Side-chain swaps in a nanobody modelled against an FHA domain-containing protein

The target was a bacterial FHA domain-containing protein, possibly just one domain of it, with this sequence: MHAVLVIERGSSAGKQFSLSDEQSNIGRWDAEGGVFPDVDLDSDDPEAKVSRRHARISRRDGQYAIEDLGSTNGTFVNRGRRLAPGNSQPLQDGDEIIVGKTFLRFRVAK

The binder was a nanobody, numbered here sequentially along its chain, and it started as: EVQLLESGGGEVQPGGSLRLSCAASGFTVSEYIMSWYRQAPGKQREWVSIISPQGRTAYAESVKGRFTISRDNAKNTLYLQMSSLRAEDTAVYYCARLKSNFGPMEEPSAAAYWGQGTLVTVKP

Structure prediction before any mutation:
Amino acid sequence: MHAVLVIERGSSAGKQFSLSDEQSNIGRWDAEGGVFPDVDLDSDDPEAKVSRRHARISRRDGQYAIEDLGSTNGTFVNRGRRLAPGNSQPLQDGDEIIVGKTFLRFRVAK
Amino acid sequence: EVQLLESGGGEVQPGGSLRLSCAASGFTVSEYIMSWYRQAPGKQREWVSIISPQGRTAYAESVKGRFTISRDNAKNTLYLQMSSLRAEDTAVYYCARLKSNFGPMEEPSAAAYWGQGTLVTVKP
């Protein structure tokens, strides 16, 4: 584990997801469609505002980036502009990430 | 060094049960997407089951209701409990650690690491 995502709002607040690989997909599990994200928000997204293939966090040379994978409801960092699909944006320790209606805190492991 | 060591294969009668184990070393099983595959004689390797870091599971249609994937984090071990075994379940069973963002599950490139396999023979 090199980083974690922590849900910050709602009934799932405090739930953590370990980031251990060079890339980590964020989305909703869909076995029939063959979609198995590393960060599976299916049980934490009752209004289904998170796409199956929503976002991806990448780690390269100790630096993190996030990209939107063509989500319906968007990906946002620190309440900024909606990320353009396919464009990577730098991600820093302590950043807030919003995917759909799910609020996540990004933390780098010590 | 990453290693995956399958065990628990053997001969079984139709309708019988077996439990396969995959002892992992060099990484923490619960941090990765883990999977079982199998390869019958003369056939391509096919996906059987998957378990996510959060414990979500999925199964190939041919094994739903008969096979259960699980893990024991204290032993760093992945399991496949097989029941109601049929002749068509005869295969070498492989444990795998999948890549993040893997392509089609049946492709060999879906896995970052494979075990050596354990043979399951269901008698006719």

Every structure and binding outcome described here came from computation, and none from experiment.

The first trial made the swap R56H in the binder's CDR2 loop, and predicted binding was greatly reduced. The arginine had lain against the target's W29 while its positive tip formed salt bridges with the target's D40 and D42. Histidine is shorter, stiffer and mostly uncharged, and it may have been unable to settle into the same space. With histidine there, the nanobody could not be placed reliably on the target, so the starting design remained the running best.

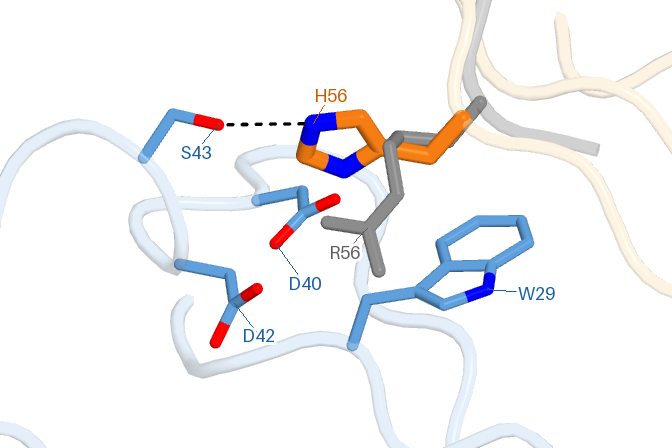
R56H is shown near target residues W29, D40, D42 and S43, with the old side chain in gray, the new one in orange and the target's residues in blue. In every panel, a dashed line is a polar contact in that particular model; the text counts only contacts that most of the models share.

The second trial, I50M in CDR2, was computed to be unfavorable. Isoleucine had rested against the target's aromatic W29 and F36, and methionine touched the same rings, so the contacts alone did not explain the loss. One possibility is that a compact, branched side chain fitted this surface better than a long, flexible one. Isoleucine stayed.

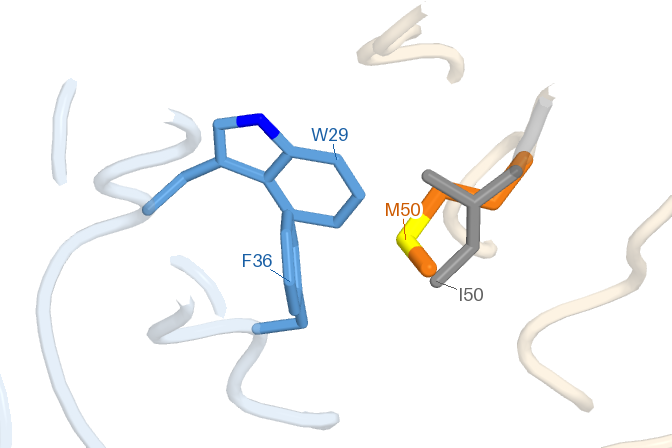
I50M is shown beside the target's W29 and F36.

With Y32S in CDR1, the third trial, the modelled interaction got weaker. The tyrosine had leaned on the target's S20, whereas the small serine found no lasting partner. Elsewhere, binder E31 reached target S18 and binder R97 formed a salt bridge with target D21, while binder A58 came away from target F36. The new contacts apparently did not make up for the missing ring, and the swap was dropped.

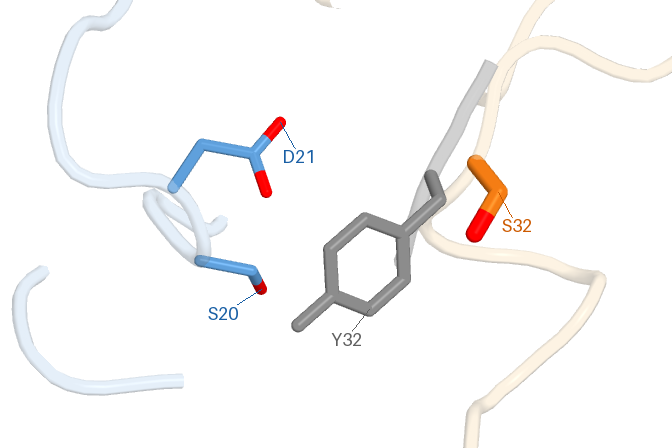
Y32S is shown with the target's S20 and D21.

The fourth trial was S52G in CDR2, and the modelled interface improved. Serine had sat against the target's W29, which glycine only grazed. Nearby, binder R56 gained a hydrogen bond to target S43, and binder Q54 moved its hydrogen bond from the backbone of target D38 to that of D40. Removing a side chain may have given the loop room or flexibility to settle around the tryptophan. This design became the running best.

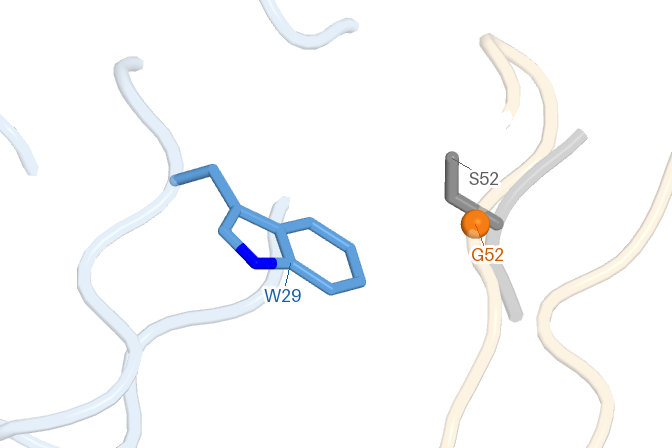
S52G is shown next to the target's W29.

In the fifth trial, R56F was predicted to be very harmful. The binder's arginine had been touching the target's W29, pairing with its D40 and D42, and hydrogen bonding to its S43. Phenylalanine can in principle stack on tryptophan, but the variant had no dependable binding position. As with histidine, a rigid ring seemed a poor substitute for a slender, flexible chain, and the swap was discarded.

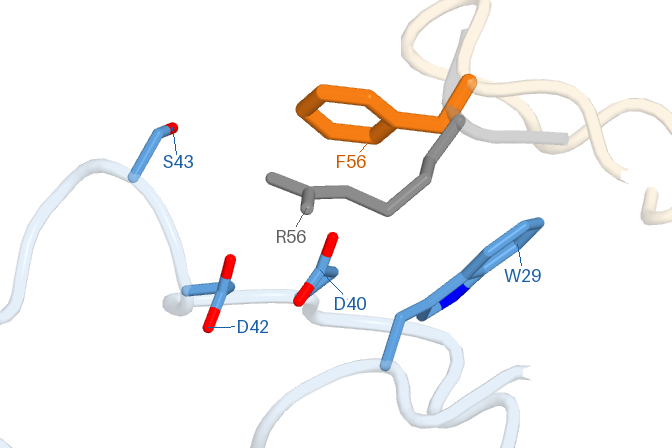
R56F is shown among the target's W29, D40, D42 and S43.

The sixth trial combined R56E in CDR2 with F102T in CDR3, and predicted binding was essentially unchanged. Glutamate still lay against the target's W29, but it gave up the salt bridges and brought a negative charge close to the target's D40. Threonine lost the phenylalanine's contact with target F36. Some polar contacts elsewhere also went, while binder W47 met target F36 and binder A58 met target W29, which may have compensated. The swaps could not be judged separately, but the result suggested that lost charge alone had not caused the earlier losses at binder position 56. Neither was carried forward.

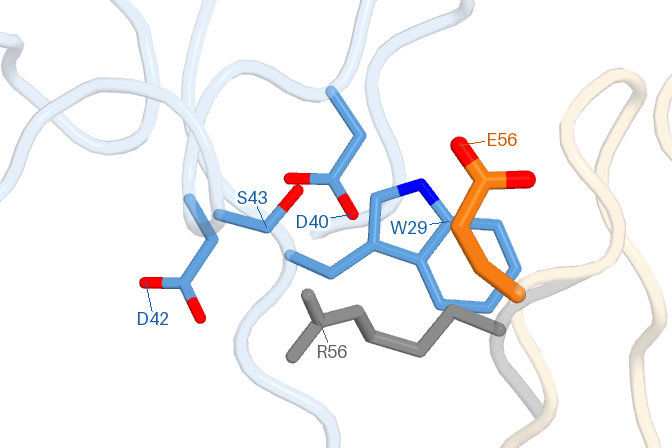
R56E is shown with the target's W29, D40, D42 and S43.

The seventh trial paired Q54N with T57I, both in CDR2, and the modelled interface deteriorated sharply. Glutamine had reached the target's F17 and hydrogen bonded to the backbone of its D40. Asparagine, one carbon shorter, hardly reached either. Binder position 57 only brushed target W29 before and after. Other contacts shifted in both directions, including the loss of the bond from binder R56 to target S43. Shorter reach was a plausible cause, though the isoleucine could have contributed, and both swaps were left behind.

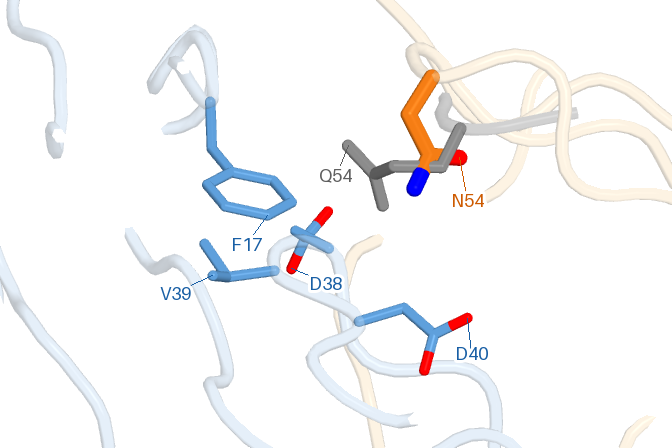
Q54N is shown alongside the target's F17, D38, V39 and D40.

S100D in CDR3, the eighth trial, was predicted to be harmless, with no real gain. Serine had nestled against the target's D21 and Q23, hydrogen bonding to D21 and to the backbone of Q23. Aspartate held no stable contact, as might be expected of an acid near other acids. Its neighbor, binder N101, traded a bond to the target's own R56 for bonds to target N25 and the backbone of target F36, so the loop may have adjusted to absorb the change. The running best kept its serine.

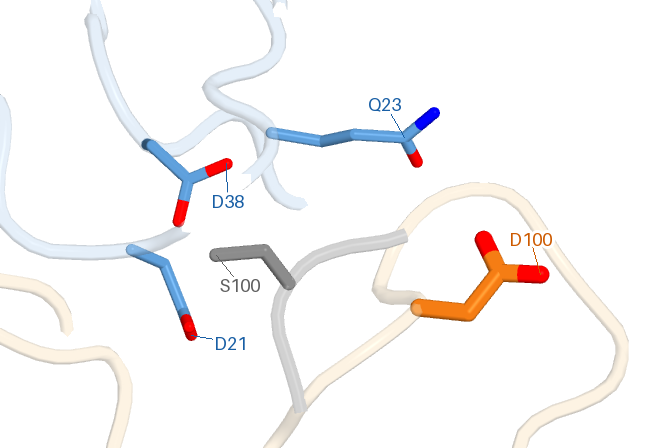
S100D is shown near the target's D21, Q23 and D38.

The ninth trial made S100K at the same position, and the modelled interaction got much weaker. Locally the chemistry looked attractive, since lysine replaced the serine's bonds with salt bridges to the target's D21 and D38 and a backbone hydrogen bond to its N25. Farther away, however, binder E31 lost its close fit with target M1, binder Y32 left target S20, and binder Q54 lost its bond to the backbone of target D40. Making room for the long side chain may have displaced the other loops, a cost that matching charges did not repay. The swap was rejected.

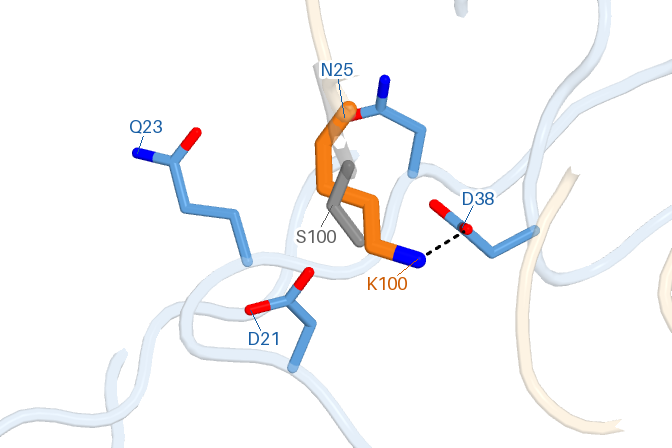
S100K is shown with the target's D21, Q23, N25 and D38.

In the tenth trial, P53Q in CDR2 was computed to be favorable. Proline had only skimmed the target's D38. Glutamine lay against the target's S18 and hydrogen bonded to its backbone, leaving the other contacts intact. An amide is well suited to exposed backbone groups on a strand, and that may explain the gain, although relief from proline's rigidity could also have mattered. P53Q joined S52G in the running best.

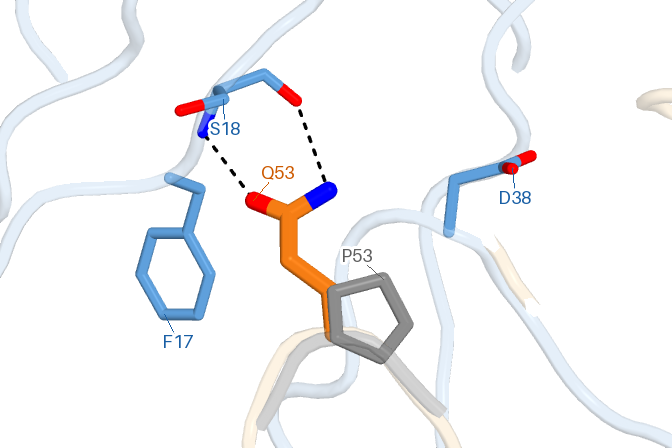
P53Q is shown beside the target's F17, S18 and D38.

The eleventh trial, Q54H, left predicted binding about where it was. Histidine kept the glutamine's contact with the target's F17, added one with its K15, and bonded to the target backbone at Q16 instead of D40. The binder's CDR3 gained some contacts and lost others. Histidine thus seemed able to do a similar job, reaching both the phenylalanine and a backbone partner, which asparagine had not managed. Glutamine was retained.

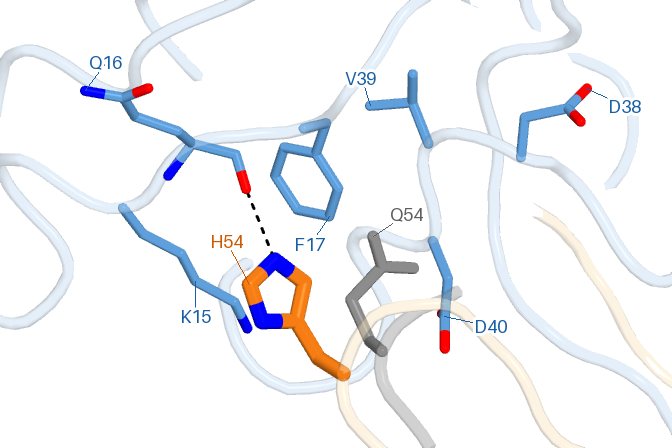
Q54H is shown with target residues including K15, Q16, F17 and D40.

For the twelfth trial the swap was R56W, and it was computed to be strongly unfavorable. In place of the arginine's network with the target's W29, D40, D42 and S43, there was no trustworthy arrangement of the complex to inspect. Tryptophan had now behaved like histidine and phenylalanine, while flexible glutamate had been tolerated in its paired trial. That pattern pointed to shape as a likely constraint here, and arginine stayed.

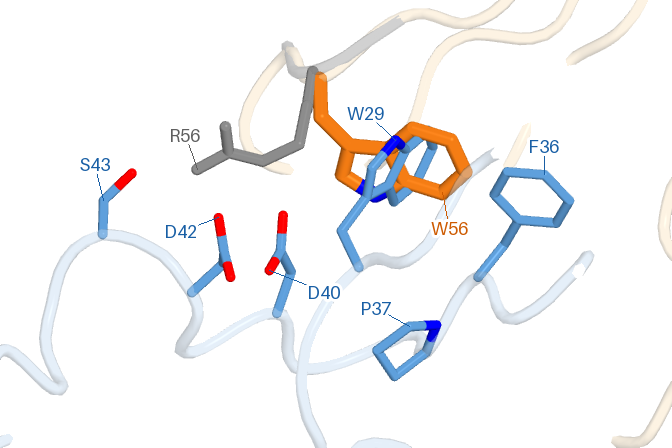
R56W is shown laid onto the earlier design's pose, with the target's W29, F36, P37, D40, D42 and S43.

The thirteenth trial brought Q53H together with S100T, and predicted binding was reduced. Histidine abandoned the glutamine's contact with target S18 and bonded to target D38 instead, and binder E31 also lost touch with S18. Threonine kept hydrogen bonds to the target's D21 and the backbone of its Q23, and touched its S24, but lacked the serine's bond to D38. Either the move away from S18 or the extra methyl group could have been responsible. Neither swap was kept.

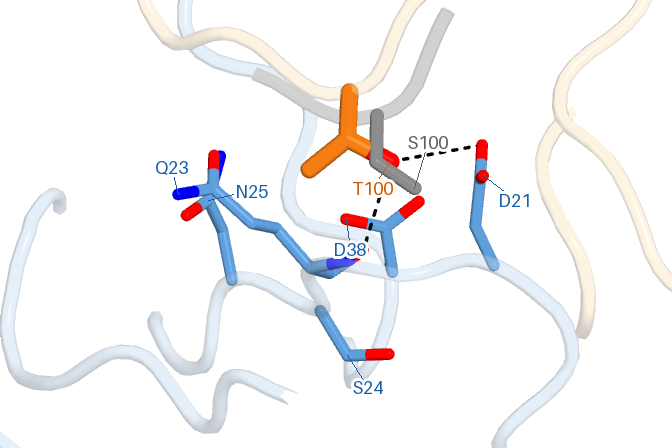
S100T is shown among the target's D21, Q23, S24, N25 and D38.

With Y32L and N101S in the fourteenth trial, the modelled interface held roughly steady. Leucine still touched the target's S20, but lost the tyrosine's bond to that residue's backbone and its contact with target D21. Serine gave up the asparagine's bonds to the target's Q23 and R56, and bonded through its own backbone to target N25. Among other shifts, binder R97 gained a salt bridge with target D21 and binder F102 moved from target F36 to N25. Gains and losses appeared to cancel, and the running best stood.

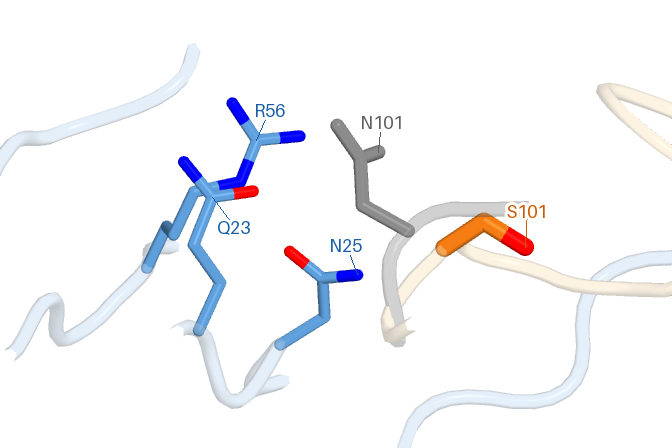
N101S is shown near the target's Q23, N25 and R56.

The fifteenth trial made N101G alone, which was predicted to be harmless but no better. Glycine could not reproduce the asparagine's hydrogen bonds to the target's Q23 and R56, and made only glancing contact. Binder F102 again left target F36, this time for N25 and V35, and binder A58 reached target A31. The asparagine's bonds therefore looked replaceable, perhaps because this part of CDR3 could lie in more than one way. The swap was not adopted.

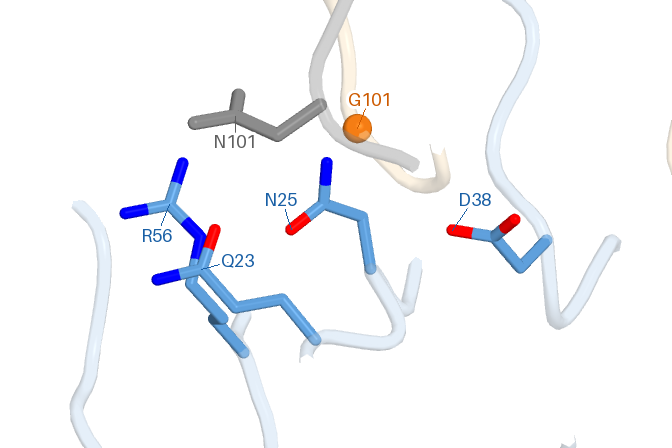
N101G is shown with the target's Q23, N25, D38 and R56.

In the sixteenth trial, K99R and M105P went into CDR3 together, and the modelled interaction got stronger. Arginine, like the lysine before it, was only at the fringe of the target's D21, and proline rested on the target's F36 as methionine had. Binder A58 gained contact with target A31, while binder S100 lost its bond to the backbone of target Q23. These small changes did not account for the improvement. Proline might have steadied the loop, but neither swap was tested alone. Both entered the running best.

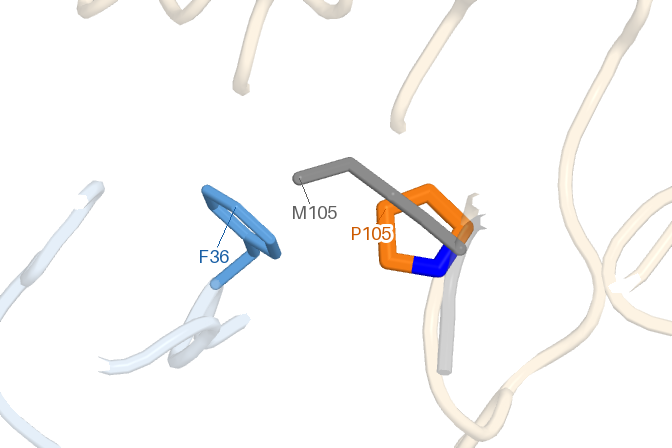
M105P is shown next to the target's F36.

The seventeenth trial, I33V in CDR1, was predicted to be harmful. Isoleucine had pressed against the target's D38, whereas valine, smaller by one carbon, scarcely reached its F36, P37 or D38. Binder S100 recovered hydrogen bonds, but binder Y32 lost contact with target D21 and binder N101 lost a bond to target N25. The extra carbon probably filled useful space, and isoleucine remained.

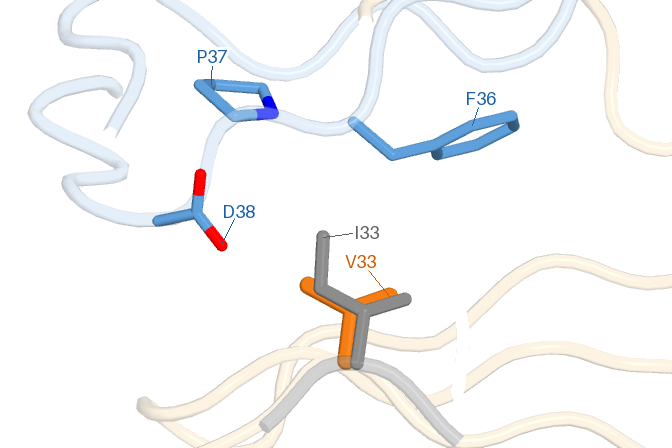
I33V is shown beside the target's F36, P37 and D38.

In the eighteenth trial Y32L was made on its own, and the modelled interface deteriorated. Leucine again kept contact with the target's S20 while losing the backbone hydrogen bond and the contact with target D21. Binder Q53 gained contact with the target's F17 and S18, but binder N101 loosened its hold on the target's Q23 and N25. Taken with Y32S, this suggested that the tyrosine's reach and hydroxyl were useful. The earlier neutral result with leucine had included N101S and preceded K99R and M105P, so those surroundings may have masked the cost. Tyrosine was kept.

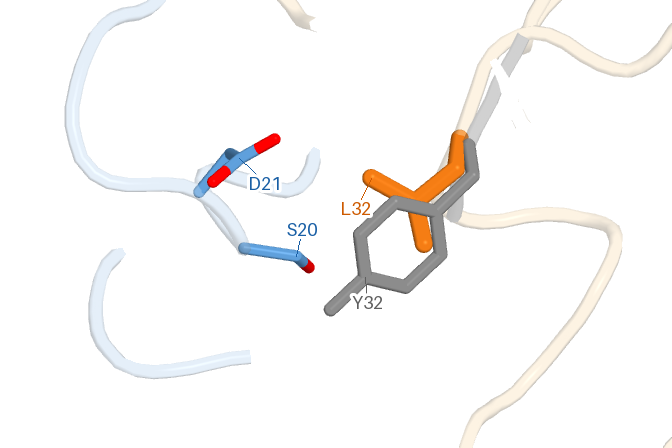
Y32L is shown with the target's S20 and D21.

The best design overall carried S52G, P53Q, K99R and M105P. Its predicted binding was greatly improved over the start, and its interface was modelled with confidence. Its sequence was: EVQLLESGGGEVQPGGSLRLSCAASGFTVSEYIMSWYRQAPGKQREWVSIIGQQGRTAYAESVKGRFTISRDNAKNTLYLQMSSLRAEDTAVYYCARLRSNFGPPEEPSAAAYWGQGTLVTVKP

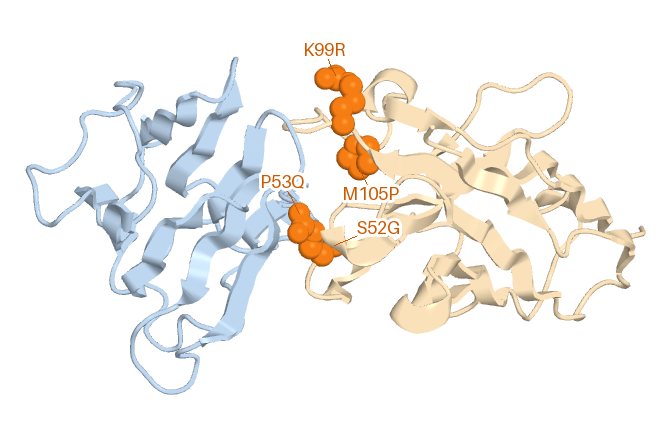
The whole final complex is shown with the target in pale blue, the binder in pale orange and the side chains that differ from the start as orange spheres.

Taken together, the predictions favored a binder that covered the target's aromatic W29 and F36 closely and offered polar partners to the acidic residues nearby. In CDR2, that meant branched I50 against both rings, a tiny glycine at 52, and long, flexible R56 lying along target W29 to reach D40, D42 and S43. Binder A58, F102 and P105 completed the cover of target F36. Binder position 54 suited glutamine or histidine, polar residues long enough to reach target F17. Glutamine was preferred to proline at binder position 53, although its contact with target S18 did not persist in the final model.

In the binder's CDR1, E31 held the target's M1 and S20, and the predictions favored tyrosine at 32 against target S20 and D21, and isoleucine at 33 against target D38. In CDR3, a small serine at 100 suited the target's D21 and Q23, position 101 was forgiving, and R99 and P105 were supported only as a pair. The predictions argued against rings at binder position 56, methionine at 50, smaller side chains at 32 or 33, lysine at 100, and the pairs Q54N with T57I and Q53H with S100T. On this target, a new salt bridge was no guarantee of better predicted binding, and the fit of all the loops together appeared to matter more.